# Ranking antibody variants against a Nitrospinota RNA polymerase

The target is a DNA-directed RNA polymerase from a Nitrospinota bacterium, and the sequence may cover just one domain. The site consists mostly of two loops, mixing acidic and hydrophobic residues, beside a helix.

Target sequence: MMFDTYLYSQAKKKISHKYLLVNIITMRMKQIVDGADPLIDPEGMHPLNIALKEIAEGLIEPHKEEIKSGEDLFGPE

Starting antibody Fv: VH: QVQLVQSGAEVKKPGASVKVSCKAFGYDFTTHNIHWVRQAPGQGLEWVGWINPKTGSTRYAQKFQGRVTMTRDTSISTAYMELSRLRSDDTAVYYCARLPYSTGDRRGSWGQGTMVTVSS VL: DIQMTQSPSSVSASVGDRVTIACQASQYISRGFNWYQQRPGKAPQLLIYAASYLQSGVPSRFSGSGSGTDFTLTINSLQPEDFATYYCQQNYSSLWTFGGGTKLEIK

Backbone model:
Amino acid sequence: MMFDTYLYSQAKKKISHKYLLVNIITMRMKQIVDGADPLIDPEGMHPLNIALKEIAEGLIEPHKEEIKSGEDLFGPE
Amino acid sequence: QVQLVQSGAEVKKPGASVKVSCKAFGYDFTTHNIHWVRQAPGQGLEWVGWINPKTGSTRYAQKFQGRVTMTRDTSISTAYMELSRLRSDDTAVYYCARLPYSTGDRRGSWGQGTMVTVSS
Amino acid sequence: DIQMTQSPSSVSASVGDRVTIACQASQYISRGFNWYQQRPGKAPQLLIYAASYLQSGVPSRFSGSGSGTDFTLTINSLQPEDFATYYCQQNYSSLWTFGGGTKLEIK
């Protein structure tokens, strides 16, 4: 299965706002597909799971502008 | 014990081409992009591009687009960078490098460098 | 392209001093950021990766901090072998970009 639910659960602990998390995963996955070197050993993982692991390890963090944009789109709660 | 070993120094005339090799040891050559970086005498580091050894895919810095070609031969774990229409400001040490990862990675994944001198 | 602005371009210091070198990215790069040391006549060597993680074999007097756009390298208690040029670098995008370098010289 391409989607790793364990890695997702670990990433969610780092970024609890689910719509912000999805946006950051998507952005990072696109960067990796475009050829950015992963910050972790990819070990043959799908780019989605690479992005999840990077977030879970604290290597990819939301920027202040990304947090504000998420709140504007989905509300503060 | 990751090691990148480069070909020897080259002296070229303006207008010629140079092809530098970078042989990888101690890891699966196809698992990391190989980056090329140059350094003119007394100057800083300048990124030239990368090659994905598994797919052969490349990306070049815009400054070098049209003059650089990166290739590889996976059977001998070797990457190549060819720079054409050389001019005197291409005089530099050319390095190959692979990126470390945050987990399980090793220090110092840079080649020893290849001096390319372009002079009339 | 992501530009990396490194400061200062040079610094003079004595053995035992504490030195801080700064680097600023023109765009958000999270922790896709490395520090390198280059001694004269040698290839660059990785010191710090992912902004703050020490490469194996690097002494603990080196430390890195920052995330996003503003990063620092700190060397506590300078040693004679630390006099070298230091480069910052982003590897967040598919293109690498280096800072201009900081030459650390003995006072």

All structures and binding outcomes here are computer predictions, not measurements. Numbering runs sequentially along each chain rather than following an antibody scheme. Residues labelled heavy or light are the binder's, and the rest are the target's.

Initially, the heavy chain covers the target's Asp34 to Pro42 stretch, while the light chain also reaches the helix and the Leu59 to His63 loop. Each candidate is compared with the working design, meaning the best so far.

## 1. Light Arg31 to Glu

This variant is predicted to bind about as well as the start. Both side chains rest against Leu59. Glutamate also sits near the like-charged Glu61, and heavy Arg59 loses its salt bridge to Asp34, suggesting neither charge interaction is decisive. The start is retained.

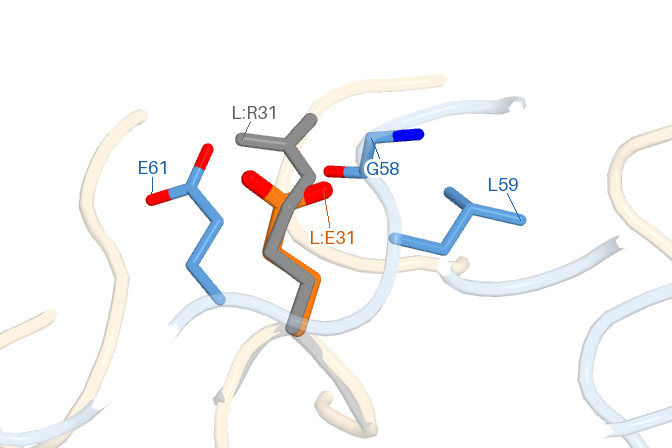
Light Arg31 to Glu, with the old side chain gray, the new one orange, and target Gly58, Leu59 and Glu61 blue. Throughout, dashed lines are the polar contacts of just the one model drawn; some don't hold up in repeat predictions, and the text doesn't count them.

## 2. Heavy Leu99 to Glu and light Ser30 to Phe

Per the model, this pair probably impairs recognition. Heavy Leu99 originally touches Asp37, and light Ser30 hydrogen-bonds to the backbone of Leu59 and Glu61. The candidate has no reliable pose, so charge repulsion and lost bonds are only possible explanations.

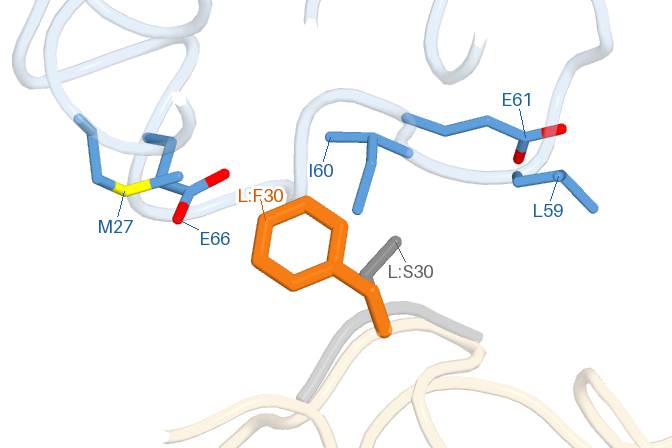
Light Ser30 to Phe, with target Leu59, Ile60 and Glu61.

## 3. Heavy Thr103 to Lys

Estimated affinity is close to the working design's. This CDR-H3 position trades a glancing contact with Asp41 for packing against Glu57, with no evident benefit, so threonine stays.

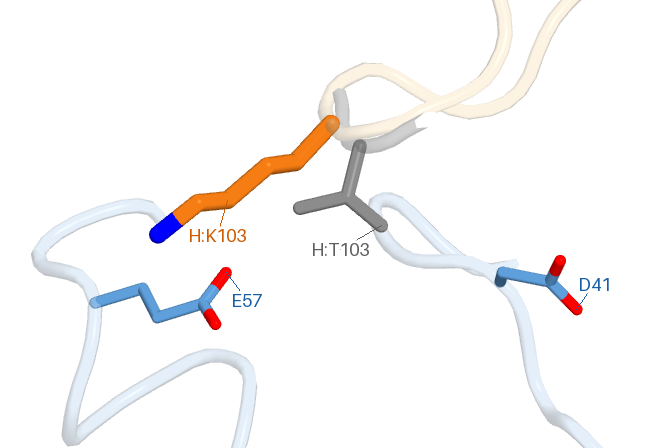
Heavy Thr103 to Lys, with target Asp41 and Glu57.

## 4. Light Arg31 to Thr

Predicted binding goes down. Arginine lies against Leu59, but the threonine variant cannot be placed with confidence. Since glutamate is tolerated, threonine's short, branched shape is a likelier cause than the missing positive charge.

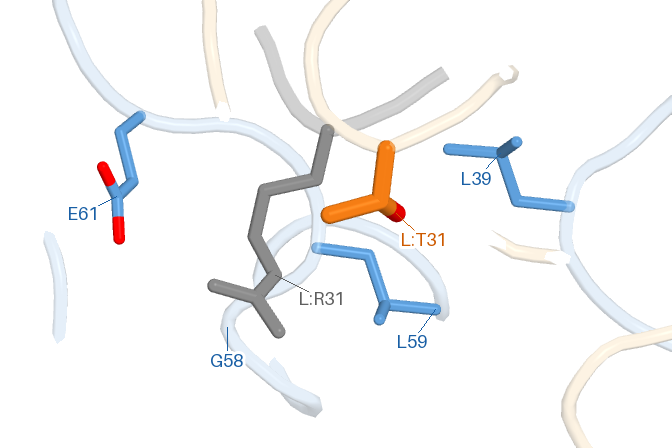
Light Arg31 to Thr, with target Leu39, Leu59 and Glu61.

## 5. Heavy His32 to Tyr

With this mutation, the antibody is expected to bind more tightly. Histidine makes no lasting contact from this CDR-H1 position, whereas tyrosine hydrogen-bonds to Asp41 and leans on Pro42. Its longer reach plausibly serves both, offering a hydroxyl to the acid and a ring to the proline. The mutation is carried forward.

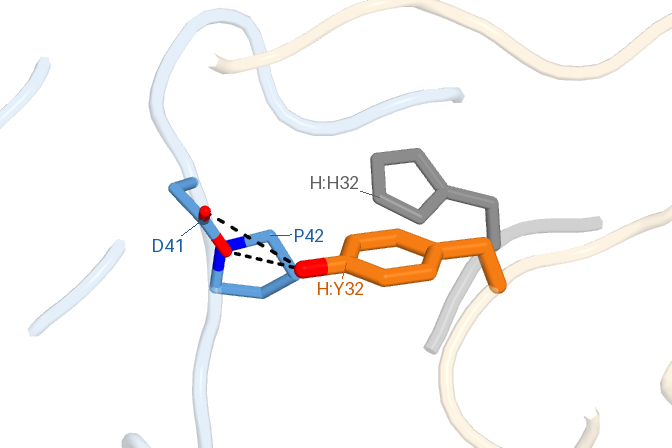
Heavy His32 to Tyr, with target Asp41 and Pro42.

## 6. Light Ser94 to Tyr

Set against the working design, this variant is a weaker predicted binder. Either residue meets Gly35 from CDR-L3, so the ring adds no partner. The contacts do not explain the decline.

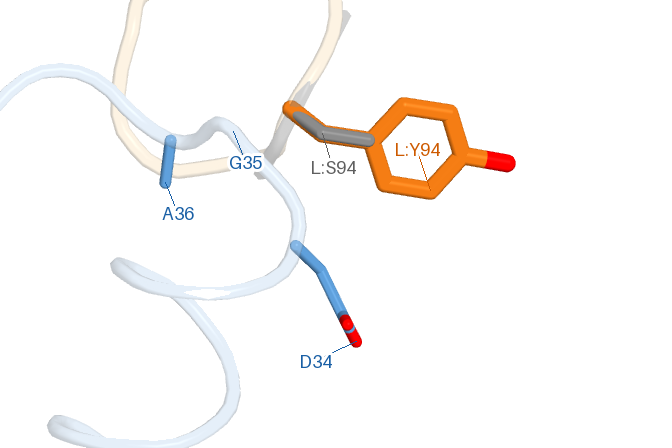
Light Ser94 to Tyr, with target Asp34, Gly35 and Ala36.

## 7. Heavy Tyr32 to His and light Ser93 to Gly

The model says recognition probably suffers. Histidine gives up the Asp41 bond and Pro42 packing, while glycine loses a faint contact with Asp37. Candidate 5 suggests the reversion contributes, though glycine's share is unknown.

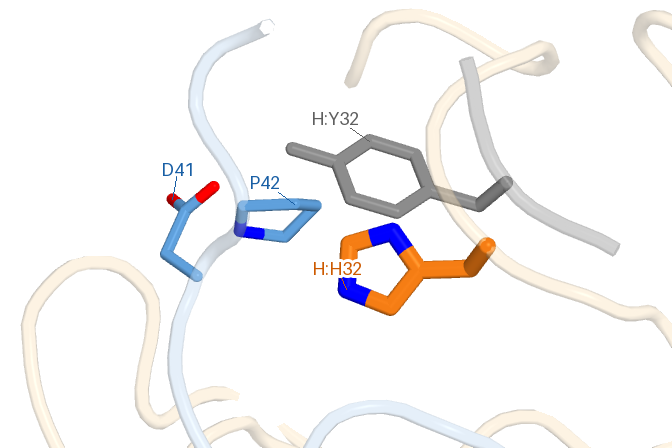
Heavy Tyr32 to His, with target Asp41 and Pro42.

## 8. Light Arg31 to Lys and light Asn91 to Arg

Affinity is estimated to be higher than the working design's. Lysine keeps the Leu59 contact and adds a salt bridge to Glu61. Where asparagine engages only Asp37, light Arg91 bonds to the backbone of Asp37 and Pro38 and lies along Leu39, despite the nearby positive Arg28.

Both changes plausibly suit these acidic loops, but their contributions cannot be separated here. Both join the working design.

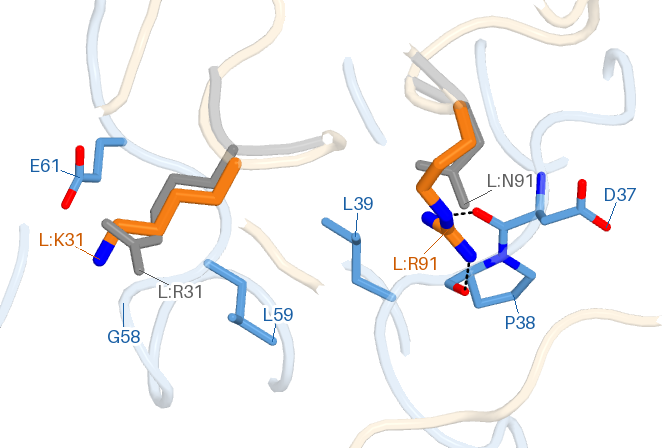
Light Arg31 to Lys and light Asn91 to Arg, with target Asp37, Pro38, Leu39, Leu59 and Glu61.

## 9. Heavy Leu99 to Arg

Modelled binding falls. Leucine simply touches Asp37, while arginine adds bonds to the backbone of Pro38 and Ile40 and a salt bridge to Asp41. However, heavy His35 loses its bond to Asp37. Disturbing that network, or burying another charge, may cost more than the new contacts return.

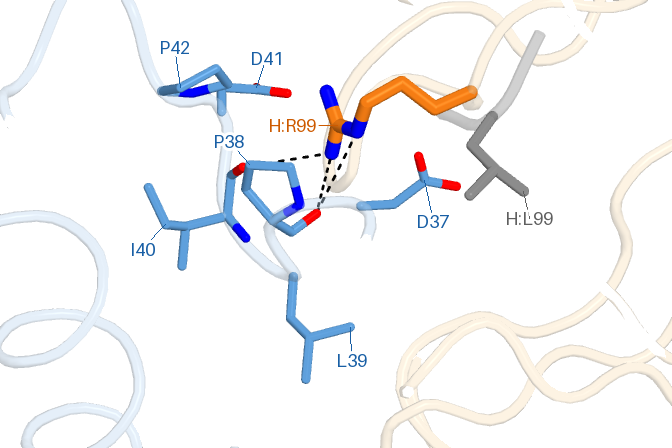
Heavy Leu99 to Arg, with target Asp37 through Pro42.

## 10. Heavy Tyr101 to Lys and light Lys31 to Ser

With this pair, the antibody is predicted to bind far more loosely. Heavy Tyr101 spans Ile40, Asp41 and Pro42, but its replacement reaches only Asp41. Serine loses both Leu59 and Glu61. Coverage of both loops shrinks, so neither mutation can be blamed alone.

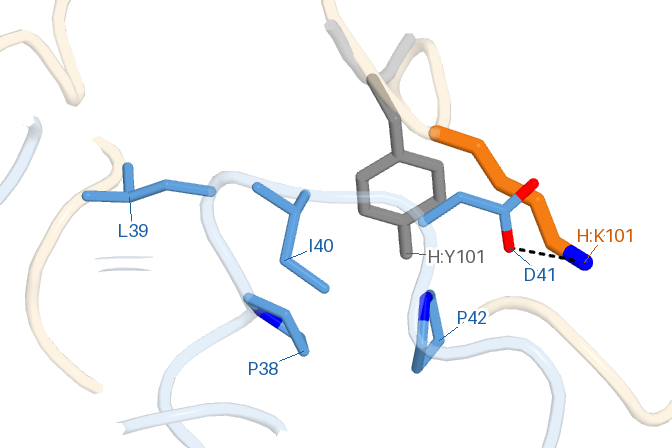
Heavy Tyr101 to Lys, with target Pro38 through Pro42.

## 11. Light Lys31 to Leu

This variant is computed to be a roughly equivalent binder. Leucine preserves the Leu59 packing without the Glu61 salt bridge, suggesting that the bridge is dispensable. Lysine remains in the working design.

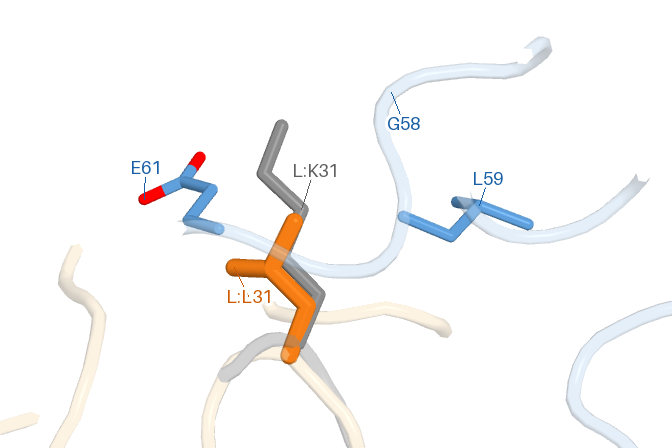
Light Lys31 to Leu, with target Gly58, Leu59 and Glu61.

## 12. Light Gly32 to Met

In the model, this mutation probably weakens recognition. Glycine only grazes Leu39, whereas methionine presses against it and Arg28. Meanwhile, light Ser30 loses its bond to Leu59 and light Tyr92 its bond to Arg28, so the added bulk may displace its neighbours.

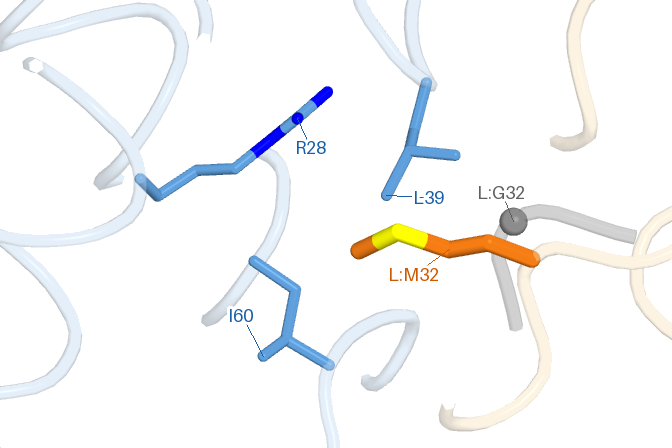
Light Gly32 to Met, with target Arg28, Leu39 and Ile60.

## 13. Light Tyr92 to Arg

Estimated affinity is far below the working design's. Tyrosine fits against Gln31 and Ile60, hydrogen-bonds to Gln31, and holds Arg28 through its own backbone. Arginine merely brushes Arg28, Gln31 and Glu66, apparently a poor substitute for a ring bridging helix and loop.

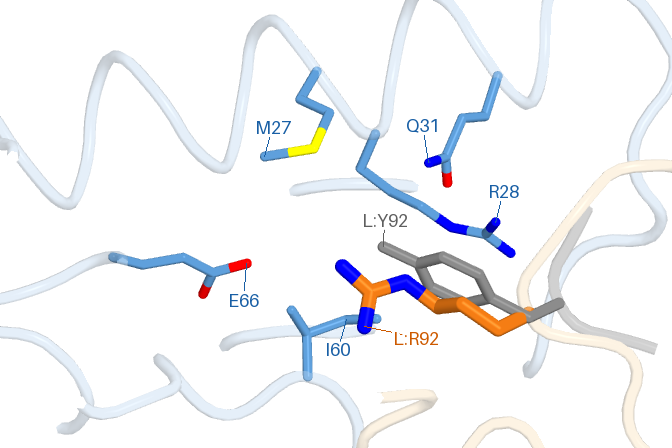
Light Tyr92 to Arg, with target Arg28, Gln31, Ile60 and Glu66.

## 14. Light Arg91 to Glu

Predicted binding drops sharply. Glutamate still touches Leu39, but it loses the bonds to the Asp37 and Pro38 backbone and puts negative charge beside Asp37. Missing hydrogen-bond donors and repulsion probably both matter.

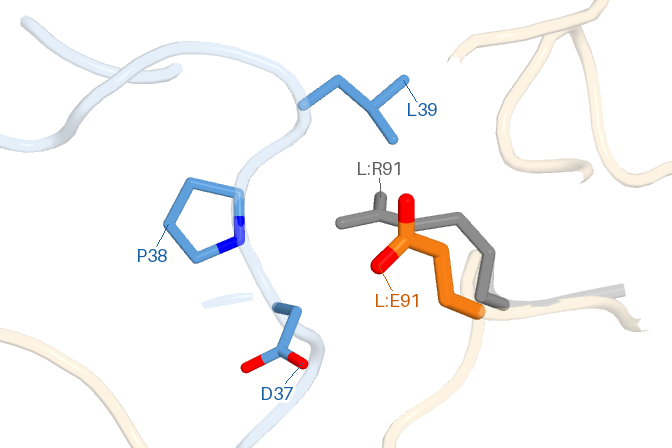
Light Arg91 to Glu, with target Asp37, Pro38 and Leu39.

## 15. Heavy His35 to Gln and light Gly32 to Phe

With these mutations, binding is expected to be much looser. Glutamine preserves histidine's bond to Asp37. Phenylalanine fills the space by Arg28, Leu39 and Ile60, while light Tyr92 loses its bonds to Arg28 and Gln31. This resembles the suspected crowding in candidate 12, although glutamine may contribute.

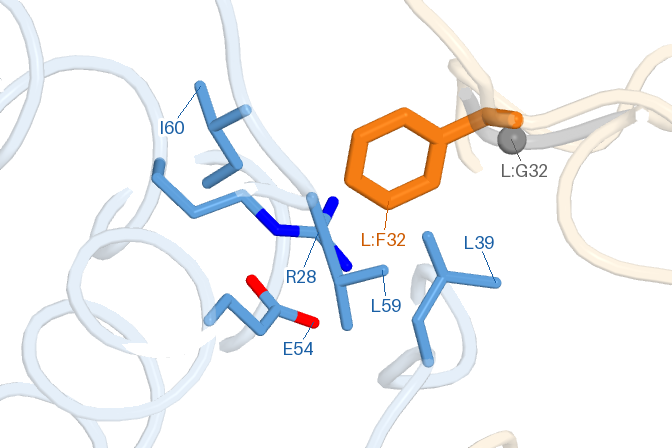
Light Gly32 to Phe, with target Arg28, Leu39 and Ile60.

## 16. Heavy Arg107 to Glu

This variant is a stronger predicted binder than the working design. Neither CDR-H3 residue contacts the target consistently. Elsewhere, heavy Tyr32 gains packing against Asp41 and heavy Tyr101 bonds to the Pro38 backbone, while light Arg91 loses its bond to the Asp37 backbone. The effect looks indirect, perhaps acting through loop shape. The mutation is kept.

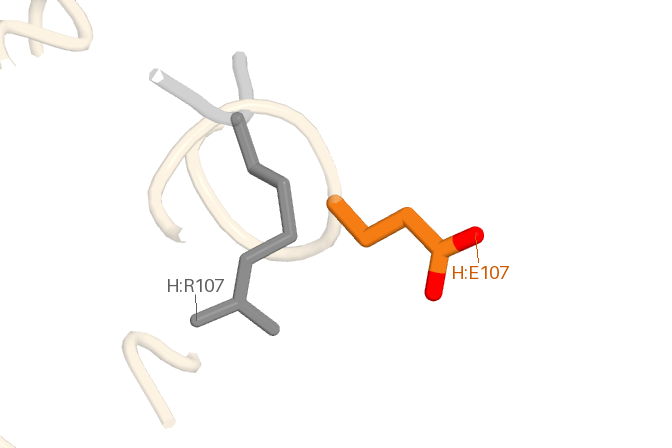
Heavy Arg107 to Glu, with the old binder overlaid on the new pose and no target residue near enough to draw.

## 17. Light Ser30 to Trp

Per the model, recognition is probably impaired. Tryptophan adds packing against Met27 and Glu61 but forfeits serine's bond to the Leu59 backbone. Light Tyr28 and light Lys31 also lose their polar links to Glu61, suggesting that CDR-L1 fits better around a small residue.

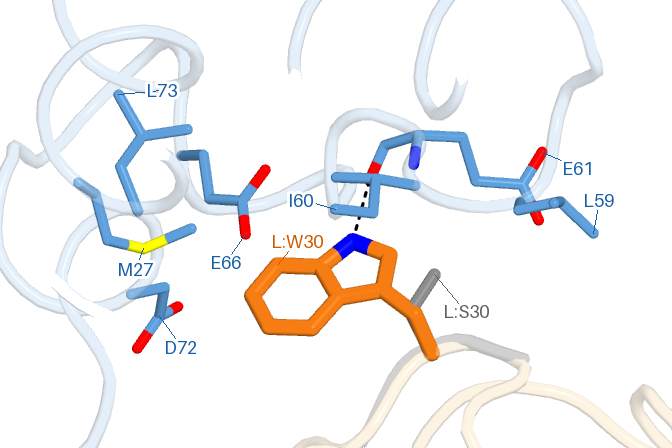
Light Ser30 to Trp, with target Met27, Leu59, Ile60 and Glu61.

## 18. Light Lys31 to Ile

Affinity is estimated to be much lower. Isoleucine keeps Leu59 and loses the Glu61 salt bridge, just as the tolerated leucine does. Here, though, light Ser30 and light Ser67 also lose their bonds to Glu61. Isoleucine and threonine both branch next to the backbone, which may distort this loop.

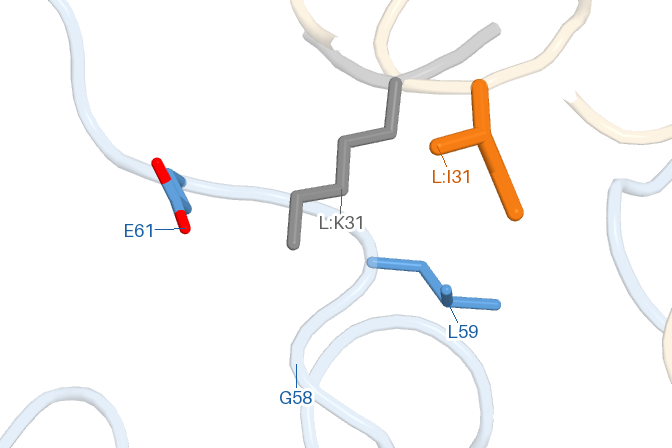
Light Lys31 to Ile, with target Gly58, Leu59 and Glu61.

## The final design and what the target wants

Candidate 16 ranks highest, with predicted binding far better than the start's. It carries heavy His32 to Tyr, heavy Arg107 to Glu, light Arg31 to Lys and light Asn91 to Arg, and its interface is modelled with confidence.

Final sequences: VH: QVQLVQSGAEVKKPGASVKVSCKAFGYDFTTYNIHWVRQAPGQGLEWVGWINPKTGSTRYAQKFQGRVTMTRDTSISTAYMELSRLRSDDTAVYYCARLPYSTGDREGSWGQGTMVTVSS VL: DIQMTQSPSSVSASVGDRVTIACQASQYISKGFNWYQQRPGKAPQLLIYAASYLQSGVPSRFSGSGSGTDFTLTINSLQPEDFATYYCQQRYSSLWTFGGGTKLEIK

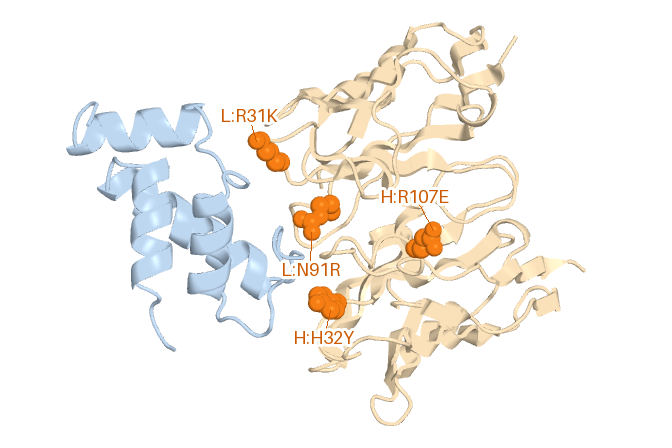
The final complex, with the target pale blue, the binder pale orange and side chains that differ from the start as orange spheres.

The predictions favor tyrosines at heavy 32 and heavy 101 over the target's Asp41 and Pro42, and another at light 92 against Gln31 and Ile60. Hydrogen-bond donors surround Asp37, supplied by heavy Asn33, heavy His35 and light Trp96, while light Arg91 holds the adjacent backbone. Leucine is preferred to arginine at heavy 99, and glutamate to arginine at heavy 107, away from direct contact.

In CDR-L1, they favor a small, bonding serine at light 30 and glycine at light 32. Between them, light 31 needs to reach Leu59 without branching next to the backbone, and its charge seems secondary. They argue against an acid at light 91 and against bulk at light 30, 32 or 94, even where a larger side chain adds contacts.